Biochemist: The target is a phosphopantetheine attachment site from Streptosporangiales, possibly one domain of a larger protein: MPEPATGVFTLEDLRSMLRVDDADELTESTVDKEFEYLGYDSLAKYELISQLVRRHGIQISEETMVHLHTPRQAIDHINSLLAAASDNAVRS

The starting design is an antibody Fv: VH: EVQLQQSGADLVKPGASVKLSCTASGFGFRRHAIHWVKQRPEQGLEWIGRIAMALGKTKYDPKFQGKATITTDTSSNTAYLQLSSLTSEDTAVYYCASAIGPYYRYFKYWGQGTSVTVSS VL: DIQMTQSPASLSASVGETVTITCRASGNVGSYFAWYQQKQGKSPQLLVYSASILADGVPSRFSGSGSGTQYSLKINSLQPEDFGSYYCQHYDSLPLTFGGGTKLEIK

A model of the two together, with the target as the first chain:
Amino acid sequence: MPEPATGVFTLEDLRSMLRVDDADELTESTVDKEFEYLGYDSLAKYELISQLVRRHGIQISEETMVHLHTPRQAIDHINSLLAAASDNAVRS
Amino acid sequence: EVQLQQSGADLVKPGASVKLSCTASGFGFRRHAIHWVKQRPEQGLEWIGRIAMALGKTKYDPKFQGKATITTDTSSNTAYLQLSSLTSEDTAVYYCASAIGPYYRYFKYWGQGTSVTVSS
Amino acid sequence: DIQMTQSPASLSASVGETVTITCRASGNVGSYFAWYQQKQGKSPQLLVYSASILADGVPSRFSGSGSGTQYSLKINSLQPEDFGSYYCQHYDSLPLTFGGGTKLEIK
């Protein structure tokens, strides 16, 4: 159930994109753990980028993706992009 | 460097049980899950289920409920697949496999396969 | 459960040809979709994930495409080492399911 340009991207949205289930450790208590510790590597990040384009129409550069080390960092960055996209649409 | 090493081939009688092993190495501190996949000649690949190694939580294809039991020994980082009440339909090669990420569901790493033959 | 209909079941082609293998999912799998190559006597090897992303070390002559319910694997300029079986797989939901496979024979 993707919702474009809501301005709020949540941990649950991230969990849905990564297709995690009840056995994963991607939770509020681990949101500041590194993706690699949680078992997600660079390939998982590329899948995240692909799904963001498909679901929300937003782009993350590969350079930026390299610096998103934790789920919190990814969520915060996605929300900044959604906020920027909303501002651009209003100004257009 | 991730490796999945499986136990050797088994020849078993109908009605018996068999327990296959898959020992994982090379994950270091990373969370992972071990999946089991069945391949019969001419039947292709069938997903049986998986176990999240750190938590011991399992999921199964409903078709294998009651046939398959997946367990783990965390001290040796080994997952097990037990198959019960064996019939000729259970003759297959069984693979263990692991995804990138603990619960990703596509498989970058595969064991070498274990052949199980149920003699009639 | 999502069923995967893979075609063709077998295919013969010459070195240098371009071939396409297709899979149709019985429901939308959201590009949570992978392709595997299995050479005889060996374990499957991941070729493509997320419908179109090549796994590390996979030659660029392989490409995946598709969305929703329709997916394809294309092999350009077929090489002798490409013979074997190919399987599609969705990972949108559990249970995971595979296509019936395509046996690719090189003439």
């Amino acid at each position: 159930m993707p919702e474009p340009a809501t301005g709020v991207f949540t941990l649950e949205d991230l969990r849905s994109m990564l297709r995690v289930d009840d056995a994963d450790e991607l939770t509020e208590s681990t949101v500041d753990k590194e993706f690699e510790y949680l078992g997600y590597d660079s390939l998982a990040k590329y899948e995240l980028i692909s799904q963001l384009v498909r679901r929300h129409g937003i782009q993350i550069s590969e350079e930026t993706m390299v610096h998103l080390h934790t789920p919190r960092q990814a969520i915060d960055h996605i929300n900044s992009l959604l906020a920027a996209a909303s501002d651009n649409a209003v100004r257009s | 460097e991730v490796q999945l090493q499986q136990s050797g081939a088994d020849l078993v009688k109908p009605g018996a049980s068999v327990k296959l092993s898959c020992t994982a190495s090379g994950f270091g501190f990373r969370r992972h899950a071990i999946h089991w996949v069945k391949q019969r000649p001419e039947q292709g690949l069938e997903w049986i289920g998986r176990i999240a190694m750190a938590l011991g939580k399992t999921k199964y294809d409903p078709k294998f409920q009651g046939k398959a039991t997946i367990t783990t020994d965390t001290s040796s980082n080994t997952a097990y697949l037990q198959l019960s009440s064996l019939t000729s339909e259970d003759t297959a090669v069984y693979y263990c496999a692991s995804a990138i990420g603990p619960y990703y569901r596509y498989f970058k790493y595969w064991g070498q396969g274990t052949s199980v033959t149920v003699s009639s | 459960d999502i069923q995967m209909t893979q075609s063709p079941a077998s295919l013969s082609a010459s070195v240098g040809e371009t071939v396409t293998i297709t899979c149709r999912a019985s429901g939308n799998v959201g590009s949570y979709f992978a392709w595997y190559q299995q050479k005889q006597g060996k374990s499957p090897q991941l070729l493509v994930y997320s419908a179109s992303i090549l796994a590390d070390g996979v030659p660029s002559r392989f490409s995946g495409s598709g969305s929703g319910t329709q997916y394809s694997l294309k092999i350009n300029s077929l090489q002798p080492e490409d013979f074997g079986s190919y399987y599609c797989q969705h990972y949108d939901s559990l249970p995971l399911t595979f296509g019936g496979g395509t046996k690719l024979e090189i003439k």

How does it sit?

Structural biologist: Both the structures and the binding verdicts are computed, with no experiment behind them. Numbering is sequential along each chain; H: marks the heavy chain, L: the light, and unprefixed residues are the target's.

The heavy chain covers an acidic loop, where H:Arg50 and H:Arg105 pair with Asp21, and H:Arg31 with Glu25. H:Arg31 also hydrogen-bonds to Tyr37, while CDR-H3 lies along Gly39 to Ala44. The light chain meets the helix running from Leu43 to Arg55, with L:Tyr32 reaching across to Met17 and Arg19.

Biochemist: What happens with H:R31I in CDR-H1 and L:Y32W in CDR-L1?

Structural biologist: The pair is a far poorer predicted binder, so the starting design remains the baseline. Isoleucine cannot reproduce the arginine's salt bridge to Glu25, and tryptophan lacks the hydroxyl of a tyrosine that hydrogen-bonds to Arg55 and the Met17 backbone. Either loss could matter, but no reliable pose emerges.

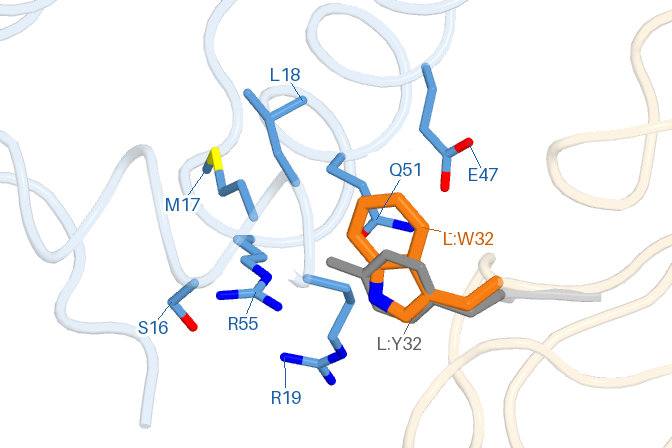
L:Y32W, laid onto the earlier design's pose near Met17, Arg19 and Arg55, with the old side chain gray, the new one orange and target residues blue. Throughout, dashed lines are the polar contacts of just the one model drawn; some don't hold up in repeat predictions, and the text doesn't count them.

Biochemist: And H:A52L, in CDR-H2?

Structural biologist: It underperforms in silico and is dropped. The alanine only grazes Ala23. Leucine may be too bulky there, though the variant's placement is too uncertain to confirm that.

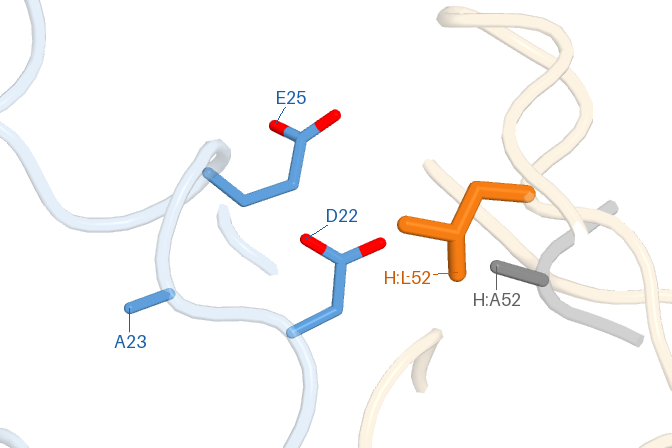
H:A52L beside target residues Asp22, Ala23 and Glu25.

Biochemist: What about H:Y103G with H:Y104T, in CDR-H3?

Structural biologist: That gives a better predicted binder and a new baseline. H:Tyr103 rests on Asp24, and H:Tyr104 contacts Leu18, Tyr40 and Ala44, whereas their replacements hardly reach the target. However, H:Pro102 now settles on Asp24 and H:Ala52 on Ala23. Shedding the rings may let the loops seat better, though neither substitution can be credited alone.

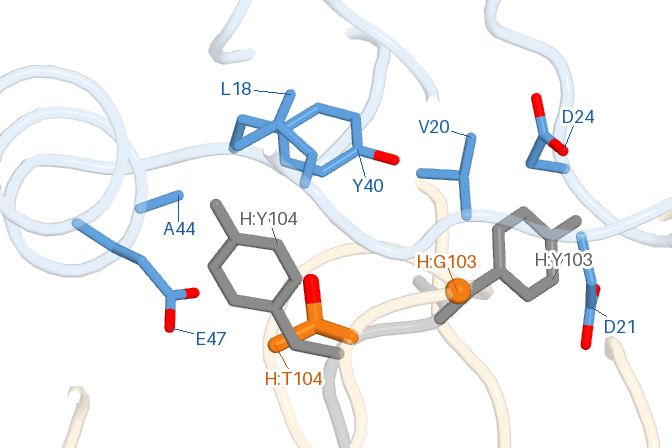
H:Y103G and H:Y104T among target residues Leu18, Asp24, Tyr40 and Ala44.

Biochemist: How does H:Y106F, in the same loop, fare?

Structural biologist: It outperforms the baseline in silico and is carried forward. The tyrosine only skims Leu43, Ala44 and Glu47, while phenylalanine sits against Leu43. That nonpolar contact may help in this setting, even though H:Lys108 loses a salt bridge to Asp41 and L:Tyr49 its hydrogen bond to the Leu43 backbone.

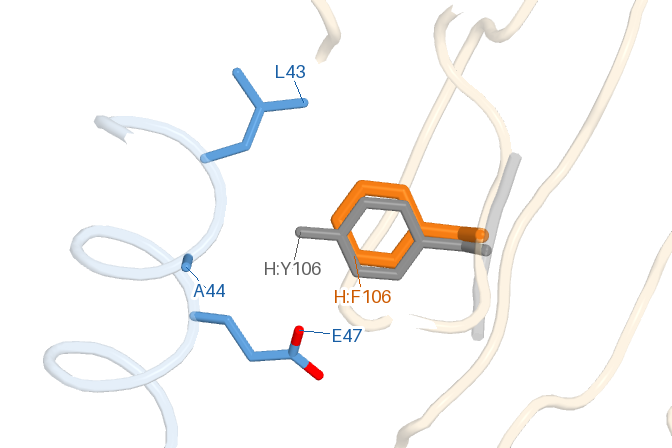
H:Y106F beside target residues Leu43, Ala44 and Glu47.

Biochemist: Does H:P102A change anything?

Structural biologist: Predicted binding is about level, so proline stays. Its contact with Asp24 gives way to alanine's glancing approach to Ala23, Asp24 and Leu38. Neither the ring nor that contact seems essential.

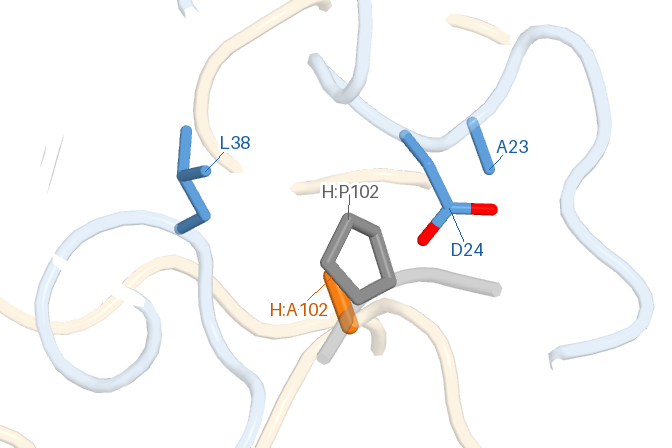
H:P102A near target residues Ala23, Asp24 and Leu38.

Biochemist: Staying in CDR-H3, what does H:R105Y do?

Structural biologist: It makes a poorer predicted binder and is set aside. The salt bridge to Asp21 becomes a hydrogen bond from a neutral side chain, and H:Ala52 leaves Ala23, although H:Lys108 regains Asp41. The acidic loop probably prefers a positive charge here.

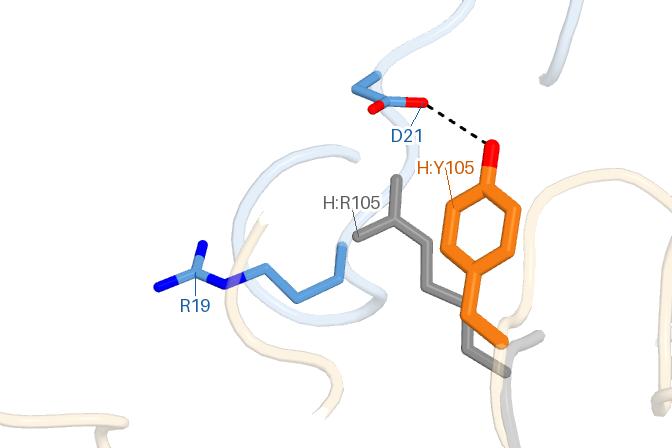
H:R105Y with target residues Arg19 and Asp21.

Biochemist: Take H:F29I in CDR-H1 with the framework substitution L:Y49R.

Structural biologist: This step underperforms severely in silico, and neither is kept. In the baseline, H:Phe29 lies against Glu36 and Tyr37, and L:Tyr49 against Leu43. Both rings go, and a charge replaces one beside a hydrophobic residue. That could explain it, but the variant has no dependable pose to inspect.

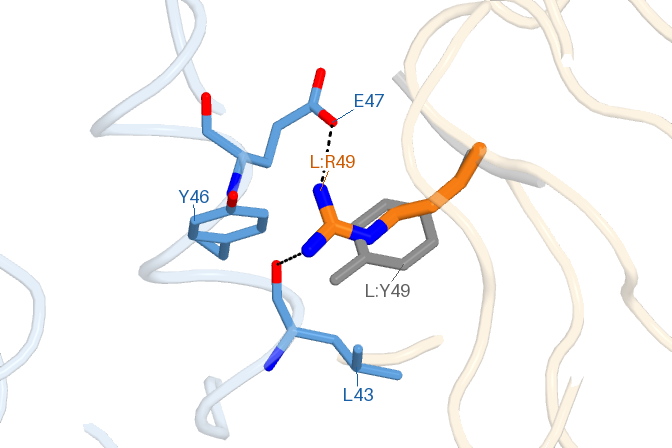
L:Y49R near target residues Leu43, Tyr46 and Glu47.

Biochemist: What about H:G101R, in CDR-H3?

Structural biologist: The result is a poorer predicted binder, so glycine remains. Arginine gains a salt bridge to Asp24, contact with Tyr40 and a hydrogen bond to the Leu18 backbone. But glycine's main-chain bond to Gly39 disappears, and H:Phe29 and H:Arg31 lose interactions with Tyr37. Accommodating the long side chain seems to cost more than it earns.

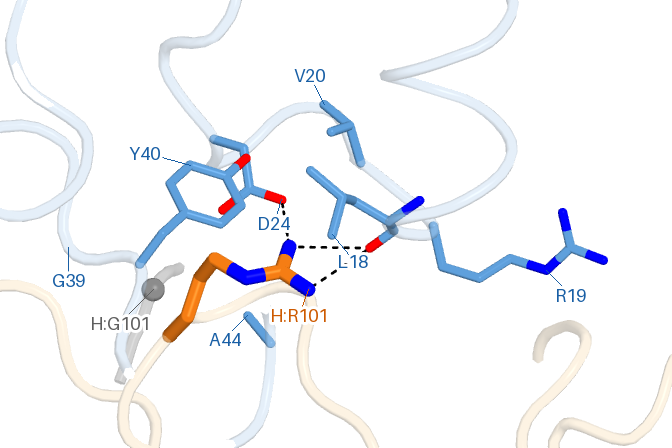
H:G101R among target residues Leu18, Asp24, Gly39 and Tyr40.

Biochemist: And H:R31S combined with L:Y49R?

Structural biologist: It is a much poorer predicted binder, and the baseline holds. No trustworthy pose forms. Serine lacks the reach and charge to pair with Glu25, and the ring on Leu43 is gone again. Each position now figures in two large setbacks, but always with a partner, so the blame cannot be divided.

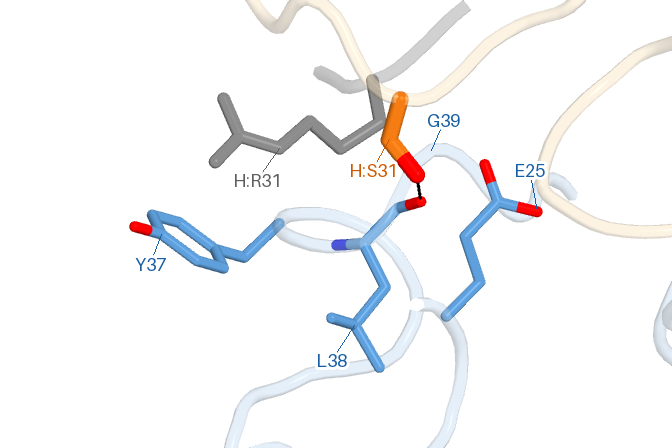
H:R31S near target residues Glu25, Tyr37 and Leu38.

Biochemist: How about H:I100S in CDR-H3 with L:G30E in CDR-L1?

Structural biologist: Together they outperform in silico and become the baseline. Position H:100 trades isoleucine's contact with Asp41 for a main-chain hydrogen bond with Tyr40, and H:Lys108 pairs with Asp41. L:Glu30 keeps glycine's backbone bond to Gln51 and adds salt bridges to Arg19 and Arg55, while H:Lys57 loses its bond to the Asp22 backbone. A polar residue beside Asp41 and an acid between arginines both make chemical sense; either might drive the gain.

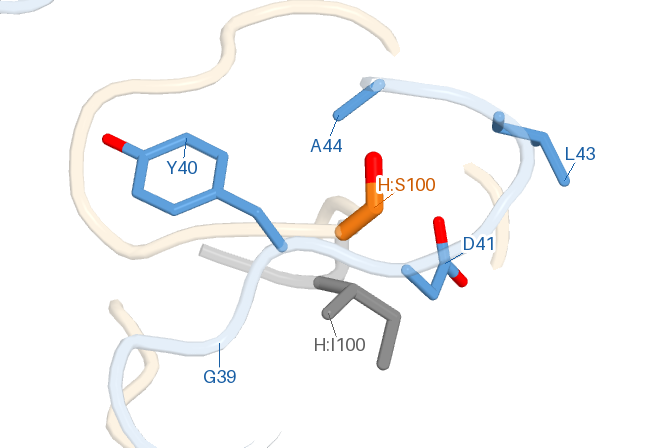
H:I100S beside target residues Tyr40, Asp41 and Leu43.

Biochemist: What does H:G103T do?

Structural biologist: It makes little difference to predicted binding and is not adopted. Where glycine only brushes the target, threonine contacts Val20 and Glu25 and hydrogen-bonds to Tyr40. H:Ser100 also meets Asp41, but H:Arg31 no longer rests on Glu25. A small side chain apparently fits without net benefit.

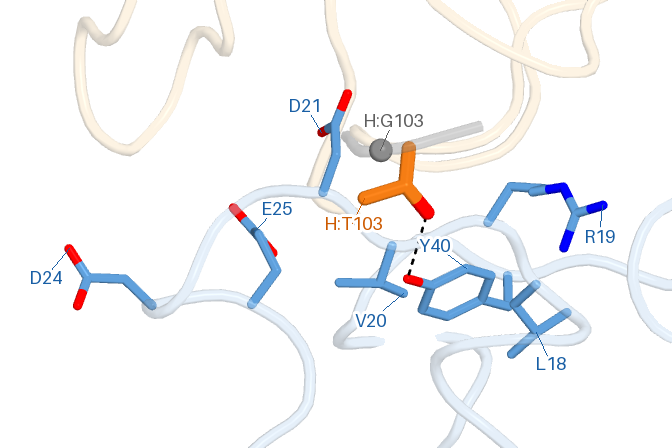
H:G103T among target residues Val20, Glu25 and Tyr40.

Biochemist: And H:Y109D, at the end of CDR-H3, with L:Y32H?

Structural biologist: Those yield a far poorer predicted binder and are discarded. H:Tyr109 has only a marginal contact with Asp41, and aspartate holds none. Histidine retains Arg19 and Gln51 but loses tyrosine's contacts with Met17, Glu47 and Arg55. H:Arg30 also leaves Glu36. I suspect the shorter ring, though adding an acid near Asp41 could contribute.

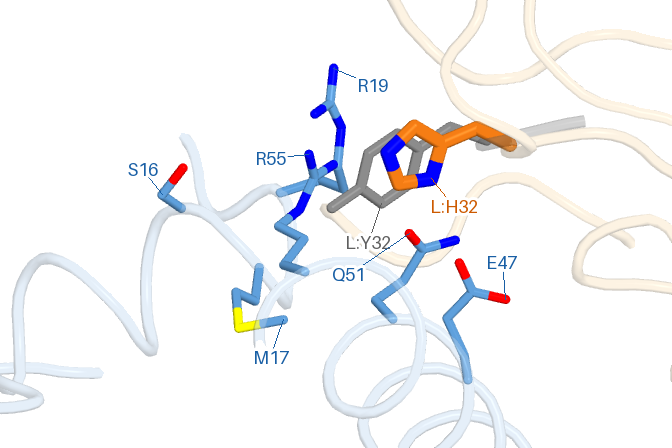
L:Y32H near target residues Met17, Arg19, Gln51 and Arg55.

Biochemist: What if L:Y32W accompanies L:I53L, in CDR-L2?

Structural biologist: The combination underperforms in silico, leaving the baseline in place. Tryptophan preserves tyrosine's packing but not its hydrogen bonds to Met17 and Arg55. L:Glu30 and H:Arg105 also lose bonds to Arg19. Leucine keeps isoleucine's contact with Tyr46 and adds Ser50, so the disrupted polar network is the likelier cause.

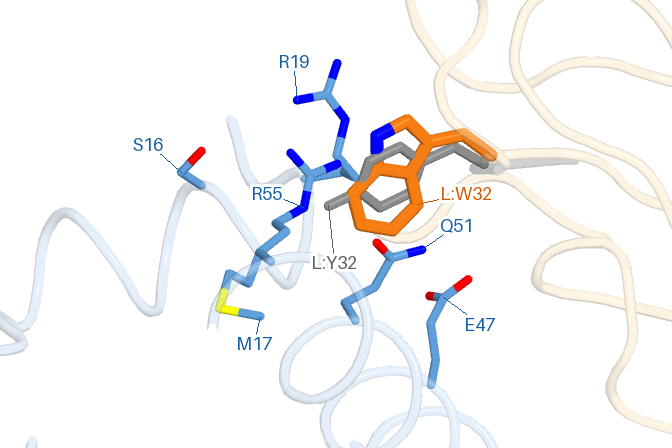
L:Y32W among target residues Met17, Arg19, Glu47 and Arg55.

Biochemist: How do H:P102A and H:F106E behave together?

Structural biologist: They roughly match the baseline in silico and are not retained. Alanine exchanges proline's contacts with Asp24 and Tyr40 for a main-chain bond to Gly39. Glutamate gives up Leu43 and sits near the like charge of Glu47, while H:Lys108 loses Asp41 and H:Thr104 meets Ala44. The contacts do not readily explain why that acid is tolerated.

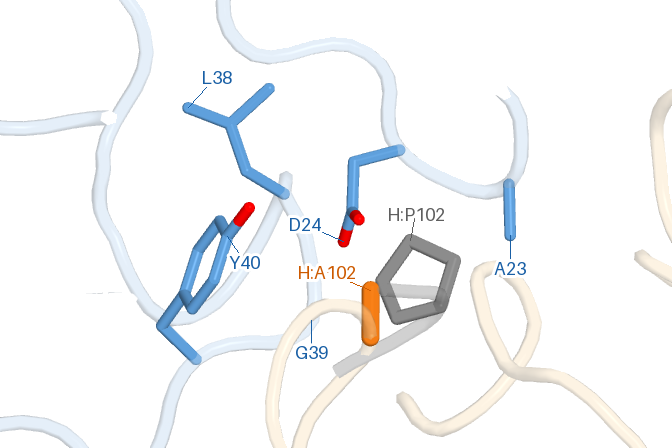
H:P102A near target residues Asp24, Gly39 and Tyr40.

Biochemist: And H:R50Q in CDR-H2 with H:F106Y?

Structural biologist: Predicted binding is essentially unchanged, as is the baseline. Glutamine abandons arginine's salt bridges to Asp21 and Asp22, but H:Lys59 picks up Asp21, and H:Lys57 pairs with Asp22 and Asp24, perhaps compensating. Tyrosine keeps the Leu43 contact and hydrogen-bonds to the backbone of Leu43 and Ala44, while H:Arg31 loses Glu25. Phenylalanine's earlier advantage may therefore depend on context.

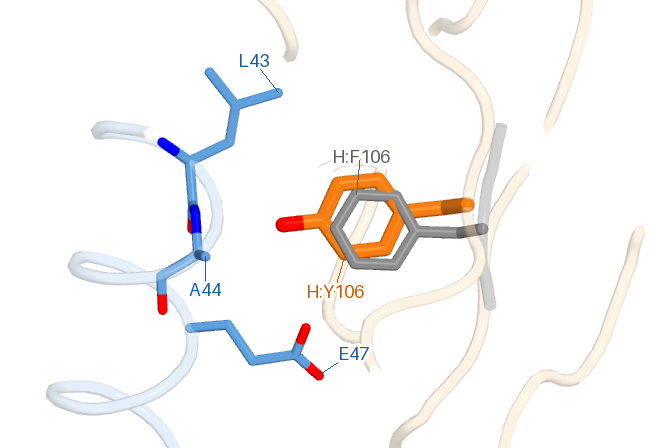
H:F106Y beside target residues Leu43, Ala44 and Glu47.

Biochemist: Which design comes out best overall?

Structural biologist: The one carrying H:I100S, H:Y103G, H:Y104T, H:Y106F and L:G30E. It is a far better predicted binder than the start, though its modelled interface is only moderately confident.

Its sequence is: VH: EVQLQQSGADLVKPGASVKLSCTASGFGFRRHAIHWVKQRPEQGLEWIGRIAMALGKTKYDPKFQGKATITTDTSSNTAYLQLSSLTSEDTAVYYCASASGPGTRFFKYWGQGTSVTVSS VL: DIQMTQSPASLSASVGETVTITCRASGNVESYFAWYQQKQGKSPQLLVYSASILADGVPSRFSGSGSGTQYSLKINSLQPEDFGSYYCQHYDSLPLTFGGGTKLEIK

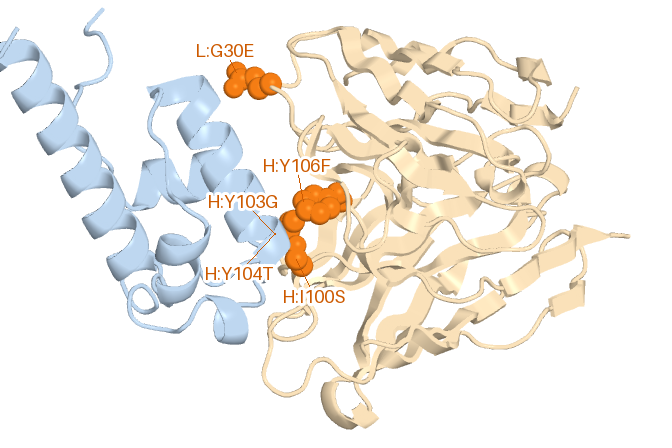
The whole final complex, with the target pale blue, the binder pale orange and side chains that differ from the start as orange spheres.

Biochemist: So what does this target want from a binder?

Structural biologist: The predictions favor matching its two charged patches. The acidic loop from Asp21 to Glu25 suits positive side chains, most clearly H:Arg105 and probably H:Arg31, while nearby lysines may cover for H:Arg50. Arg19 and Arg55 suit the acid of L:Glu30, with L:Asp92 also pairing with Arg19. Beside them, L:Tyr32 appears to supply both a ring and a needed hydroxyl.

Between those patches, the predictions favor a compact CDR-H3: serine at H:100 and glycine at H:101, bonding to the backbone of Tyr40 and Gly39, and small residues at H:103 and H:104. Aromatic rings at H:29 and L:49 seem worth keeping against Tyr37 and Leu43. Phenylalanine at H:106 also suits Leu43, though that position and H:102 are forgiving.

They argue against bulk at H:52 or H:101 and against neutralizing H:105. Replacing H:Arg31, L:Tyr32 or L:Tyr49 also looks risky, although that evidence comes only from paired substitutions.